Target, a DUF695 domain-containing protein from Campylobacterales: MEEKWYLENTGNINQMLRVRDDIDLPQTMREFPHLVLINHDFHASDDIMFPDASCIAFFTVFENNHLEALEEENSAALLAVDICEGLMQFYLYSKDPEKTIYDCIEFLKSNELYKCSFEIIKNDKGERLNNLI

Starting nanobody: QVQLVESGGGLVQPGGSLRLSCVDSRSSLRVLRMNWYRQAPGKERELVAALLDNGGANYADSVKGRFTISRDNAKNTVYLQMRDLKPEDTAVYYCNLILGPGFEQTPWGQGTQVTVSS

The site centres on target strands carrying Leu7, Met16 and Arg18, bordered by loops bearing Asn9, Ile13 and Phe50 and by a helical stretch from Ala53 to Asn64. The nanobody's CDR2 lies along the Asn9 loop, CDR1 reaches the backbone of Ile13 and Gln15, and CDR3 covers the strands. Residues are numbered sequentially along each chain, not by an antibody scheme. All structures and binding effects here are model predictions, and experiments might show otherwise.

## Variant 1: L52H and E104V

In the binder, Leu52 of CDR2 rests against target Asn9, while Glu104 of CDR3 only grazes target Ile56. Together, L52H and E104V are expected to hurt badly. No reliable pose emerges, so there are no new contacts to read. Leu52 has the closer contact and is the likelier culprit, but the two mutations cannot be separated.

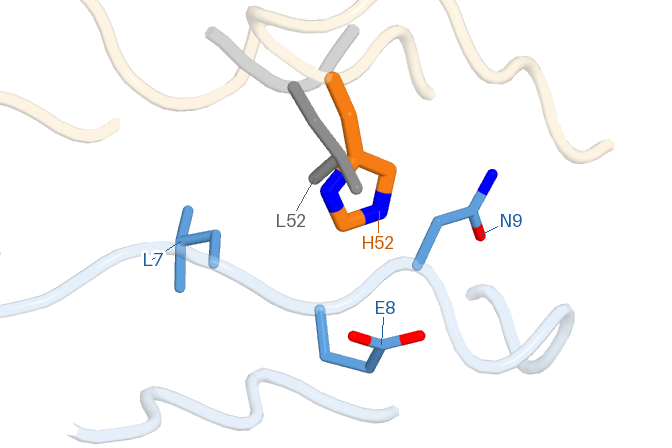
L52H beside target Leu7, Glu8 and Asn9, with the old side chain gray, the new one orange and target residues blue. Only one of the repeated predictions is pictured each time, with dashes for its possible hydrogen bonds; some don't hold up in repeat predictions, and the text doesn't count them.

## Variant 2: R30H and L52K

R30H replaces the CDR1 arginine that forms a salt bridge with target Glu3, and L52K puts a charge where leucine meets target Asn9. This pair is also expected to hurt greatly, and the model cannot place the binder with confidence. Histidine is shorter than arginine and mostly neutral, and lysine is costly to bury, so either could be responsible.

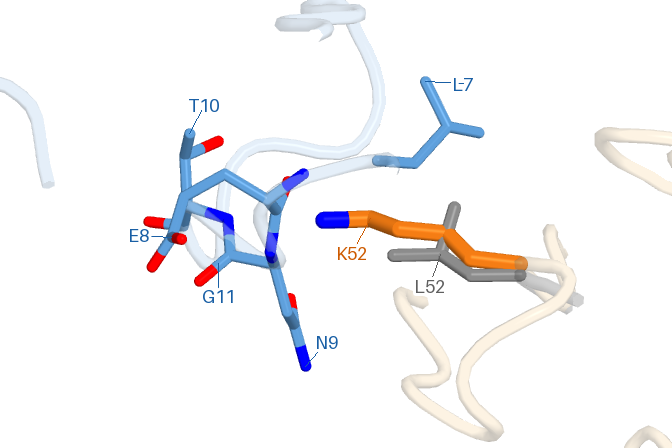
L52K, laid onto the earlier design's pose, near target Leu7, Asn9 and Gly11.

## Variant 3: A57L and Y59E

A57L and Y59E alter the edge of CDR2, where Ala57 brushes target Asn9 and Tyr59 brushes target Ile13. They are expected to make little difference, and the starting design stays. Leu57 finds no lasting partner and Glu59 remains marginal, which suggests that neither side chain does much at the interface.

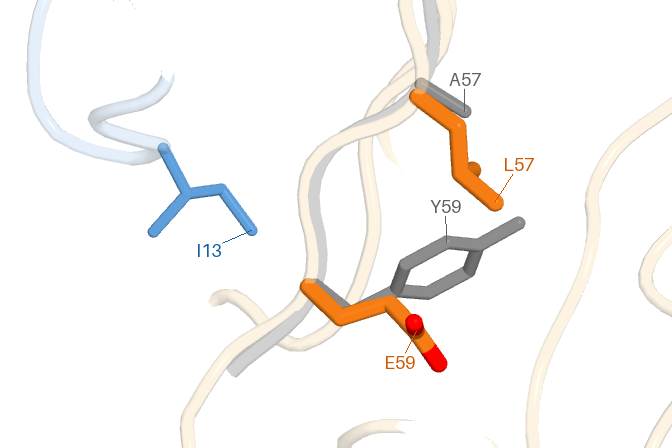
Y59E and A57L, with target Ile13.

## Variant 4: R33Y

Arg33 in CDR1 hydrogen-bonds to the target backbone at Ile13 and Gln15 and lies against Met16 and Phe50. R33Y is expected to hurt severely, leaving no dependable pose. Arginine combines a flexible, greasy stem with a tip rich in hydrogen-bond donors, and a rigid tyrosine ring probably cannot do both jobs.

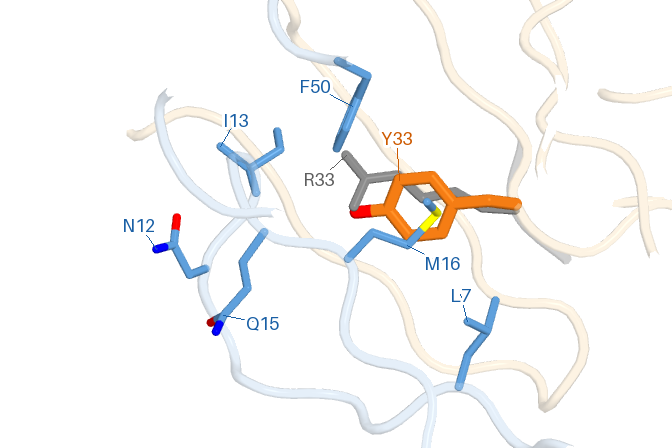
R33Y among target Ile13, Gln15, Met16 and Phe50.

## Variant 5: L32R

Next door in CDR1, L32R replaces a leucine that touches target Leu7. The mutation is expected to hurt a great deal. Again the placement is uncertain, but a long, charged side chain is plausibly a poor neighbour for this hydrophobic part of the strand.

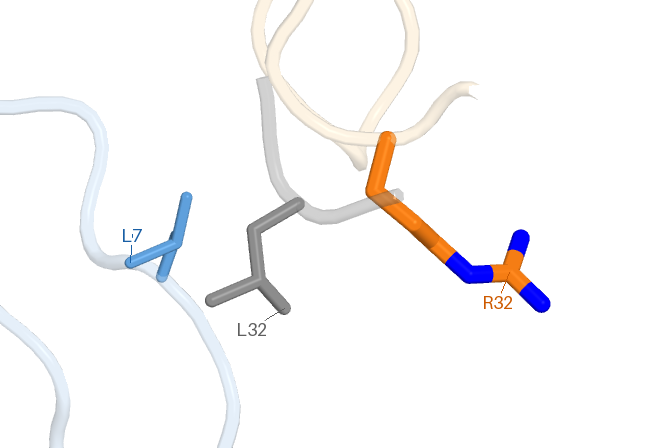
L32R, superimposed on the earlier design's pose, beside target Leu7.

## Variant 6: D53S and P101I

D53S changes a CDR2 residue that scarcely reaches target Leu7, and P101I removes a CDR3 proline whose backbone hydrogen-bonds to target Arg18. The combination is expected to hurt. Ser53 makes no steady contact, and although Ile101 reaches target Glu2, the Arg18 bond disappears, as does the contact of binder Gln105 with target Phe50. CDR3 may shift without its proline, though D53S could contribute.

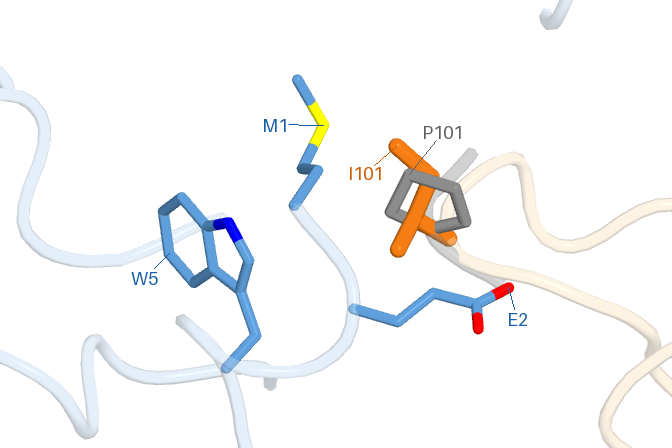
P101I with target Met1, Glu2 and Trp5.

## Variant 7: G102Y and Q105P

Both mutations lie in CDR3: G102Y replaces a glycine that skims target Ile56 and Thr60, and Q105P a glutamine resting on target Phe50. They are expected to help greatly, and this becomes the best design so far.

Tyr102 lies against Thr60 and Glu63 of the target helix and hydrogen-bonds to Asn64, while Pro105 meets target Ala53. Binder Leu47 and Leu52 pick up target Phe50 and Leu7 respectively, although binder Arg45 loses its salt bridge to target Asp47. The tyrosine probably fills unused space and the proline may stiffen the loop, but this variant does not divide the credit.

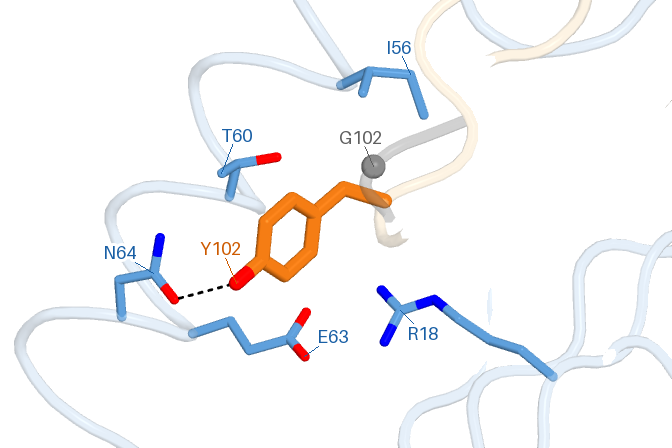
G102Y with target Arg18, Ile56, Thr60, Glu63 and Asn64.

## Variant 8: R30V and A50V

On this new background, R30V removes the arginine paired with target Glu3, and A50V enlarges a CDR2 alanine that sits against target Ile13. The pair is expected to hurt substantially. Val30 has no stable partner. Val50 still touches Ile13, but binder Asn58 no longer does, and the contacts just gained by Leu47 and Leu52 vanish. Both the missing salt bridge and crowding around Ile13 could explain the result.

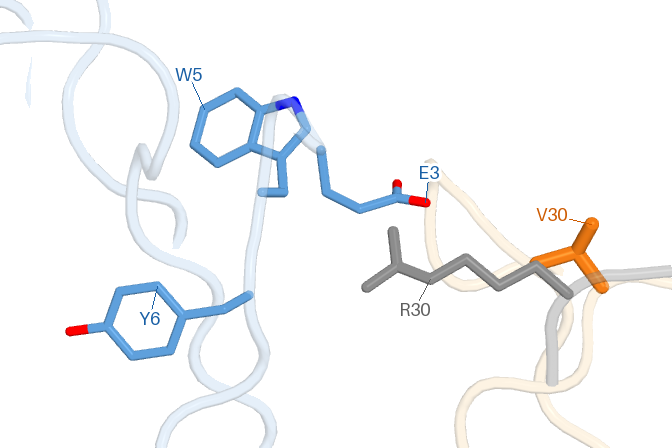
R30V near target Glu3, Trp5 and Tyr6.

## Variant 9: P101R

P101R puts a long, positive side chain at the CDR3 position whose backbone bonds to target Arg18. It is expected to hurt heavily. Arg101 gains a salt bridge with target Glu68 and leans on Trp5, but it also approaches the positive target Lys4. The Arg18 bond is lost, and binder Pro105 leaves target Ala53. Repulsion and a reshaped loop may outweigh the gains.

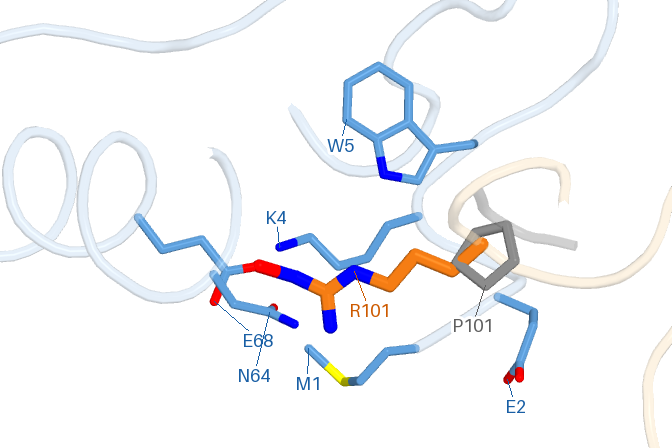
P101R among target Lys4, Trp5, Asn64 and Glu68.

## Variant 10: P101V

P101V swaps the same proline, the partner of target Arg18, for a small hydrophobic residue. This too is expected to hurt, though less than arginine. Val101 keeps the backbone bond and adds contacts with target Glu2 and Trp5, so the contacts do not explain the decline. Proline's restraint on the backbone may be what matters.

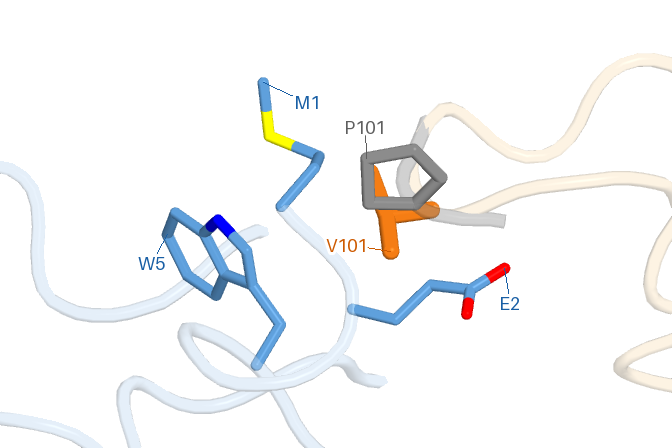
P101V beside target Met1, Glu2 and Trp5.

## Variant 11: N58V

Asn58 in CDR2 hydrogen-bonds to target Asn9 and sits against Gly11 and Ile13. Changing it by N58V is expected to hurt. Valine still meets Gly11 and Ile13 but cannot make the hydrogen bond, and binder Ala50 loses touch with Ile13. The variant seems to give up a polar contact for nothing in return.

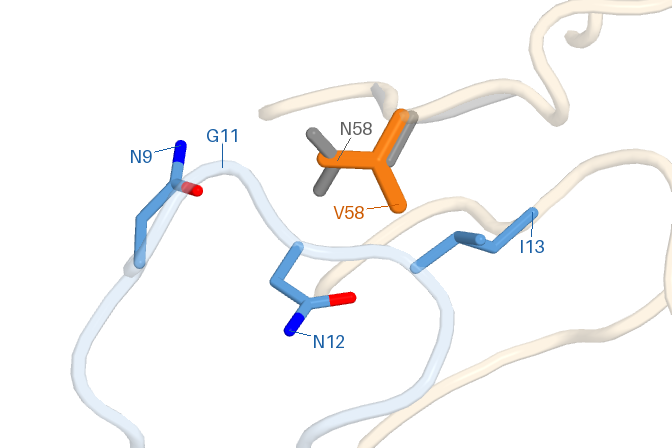
N58V with target Asn9, Gly11, Asn12 and Ile13.

## Variant 12: G56D

G56D adds a side chain to a CDR2 glycine that only just reaches target Asn9. The mutation is expected to help, and it joins Tyr102 and Pro105 in the best design so far. Asp56 rests against Asn9 and hydrogen-bonds to it. A short carboxylate is a natural acceptor for an asparagine amide, which probably accounts for the gain.

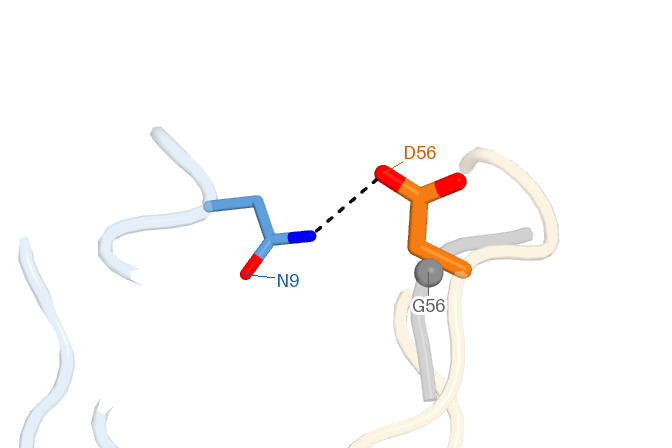
G56D next to target Asn9.

## Variant 13: R33V and Y102G

R33V shortens the arginine that holds the target backbone at Ile13 and Gln15, and Y102G removes the tyrosine lying on the target helix. Together they are expected to hurt sharply. Val33 merely grazes target Leu7 and Met16, and Gly102 hardly reaches the helix. Binder Leu47, Ala50 and Pro101 lose contacts too, suggesting that the wider interface loosens when both large side chains go.

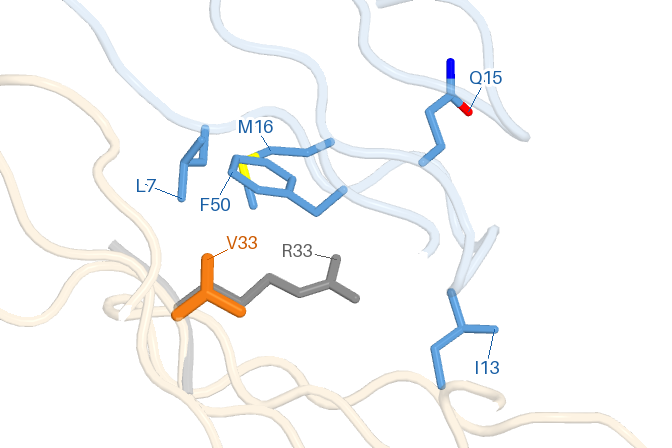
R33V among target Leu7, Ile13, Gln15, Met16 and Phe50.

## Variant 14: P101L and Y102F

P101L replaces the proline bonded to target Arg18, while Y102F strips the hydroxyl from the tyrosine bonded to target Asn64. These mutations are expected to hurt a great deal. Leu101 keeps its backbone bond and Phe102 stays on the helix, but the Asn64 hydrogen bond is gone. Binder Phe103 also leaves target Leu17, and Pro105 leaves target Asp52 and Ala53. A looser loop, the missing hydroxyl or both may be to blame.

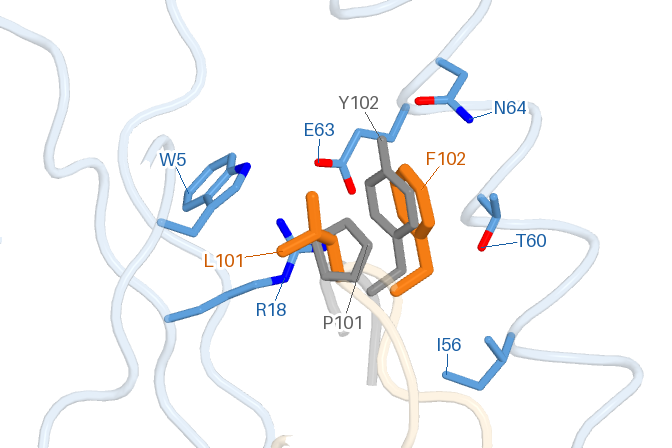
Y102F and P101L with target Trp5, Arg18, Thr60, Glu63 and Asn64.

## Variant 15: L32I and N58L

L32I alters a CDR1 leucine that by now only brushes target Leu7, and N58L replaces the asparagine that bonds to target Asn9 and touches Gly11 and Ile13. The pair is expected to help, and both enter the best design so far.

Ile32 remains peripheral, Leu58 covers Gly11 and Ile13 without the hydrogen bond, and binder Pro101 gains contact with target Trp5. Leucine may fit this loop better than valine does, and Asp56 now gives Asn9 another partner. An indirect contribution from Ile32 is also possible.

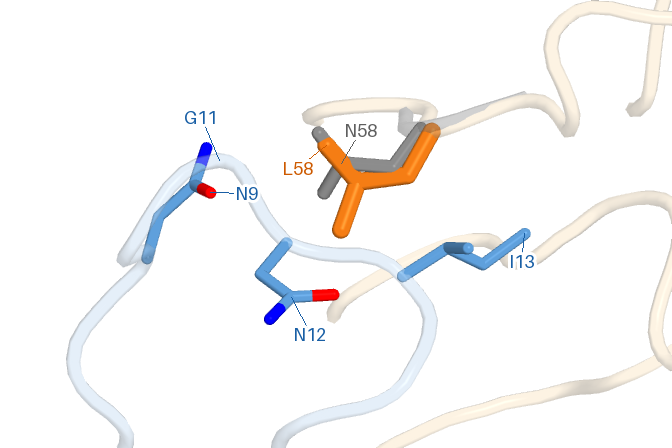
N58L with target Asn9, Gly11, Asn12 and Ile13.

## Variant 16: Y102M and F103Y

Y102M replaces the ring on the target helix, and F103Y adds a hydroxyl to the CDR3 phenylalanine nestled among target Leu7, Met16, Leu17, Arg18 and Ile83. This is expected to hurt severely, and neither mutation is kept. Met102 retains only Thr60, while Tyr103 touches target Trp5 but loses Leu7, Leu17 and Ile83. The largely hydrophobic pocket may reject a hydroxyl, though the lost helix contacts could matter as much.

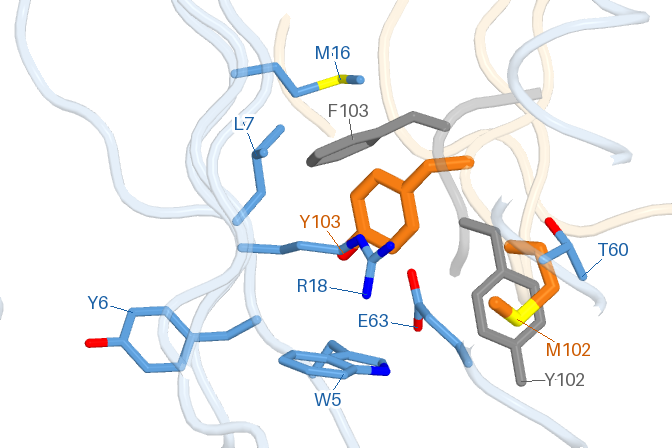
F103Y and Y102M with target Trp5, Leu7, Met16, Arg18, Thr60 and Glu63.

## The resulting design

The best design overall is variant 15, which carries L32I, G56D, N58L, G102Y and Q105P. It is predicted to be far better than the start, with a confidently modelled interface.

Its sequence: QVQLVESGGGLVQPGGSLRLSCVDSRSSLRVIRMNWYRQAPGKERELVAALLDNGDALYADSVKGRFTISRDNAKNTVYLQMRDLKPEDTAVYYCNLILGPYFEPTPWGQGTQVTVSS

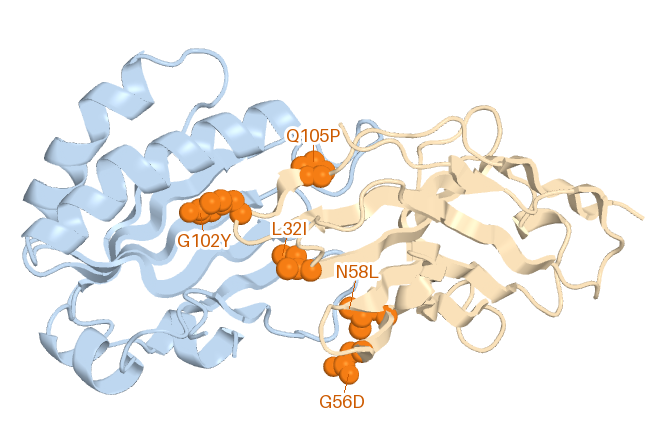
The final complex, with the target pale blue, the binder pale orange and side chains that differ from the start as orange spheres.

## What this target wants

At the centre, the predictions favor binder Arg33, which bonds to the target backbone while lying on Met16 and Phe50, and a nonpolar ring, Phe103, against the strands. In the rest of CDR3 they favor Tyr102, covering the target helix and bonding to Asn64, with prolines at 101 and 105.

In CDR2 they favor a short hydrogen-bond acceptor at 56 for target Asn9 and, alongside it, leucine at 58 over target Gly11 and Ile13. Small Ala50, hydrophobic Leu52 and the CDR1 Arg30 facing target Glu3 look worth keeping, although each is changed only in paired mutations.

The predictions argue against arginine at binder position 32, replacing Arg33, trimming Tyr102, and trading Pro101 for extra side-chain contacts. Added contacts seem to pay only when the loops keep their shape and the central interactions stay in place.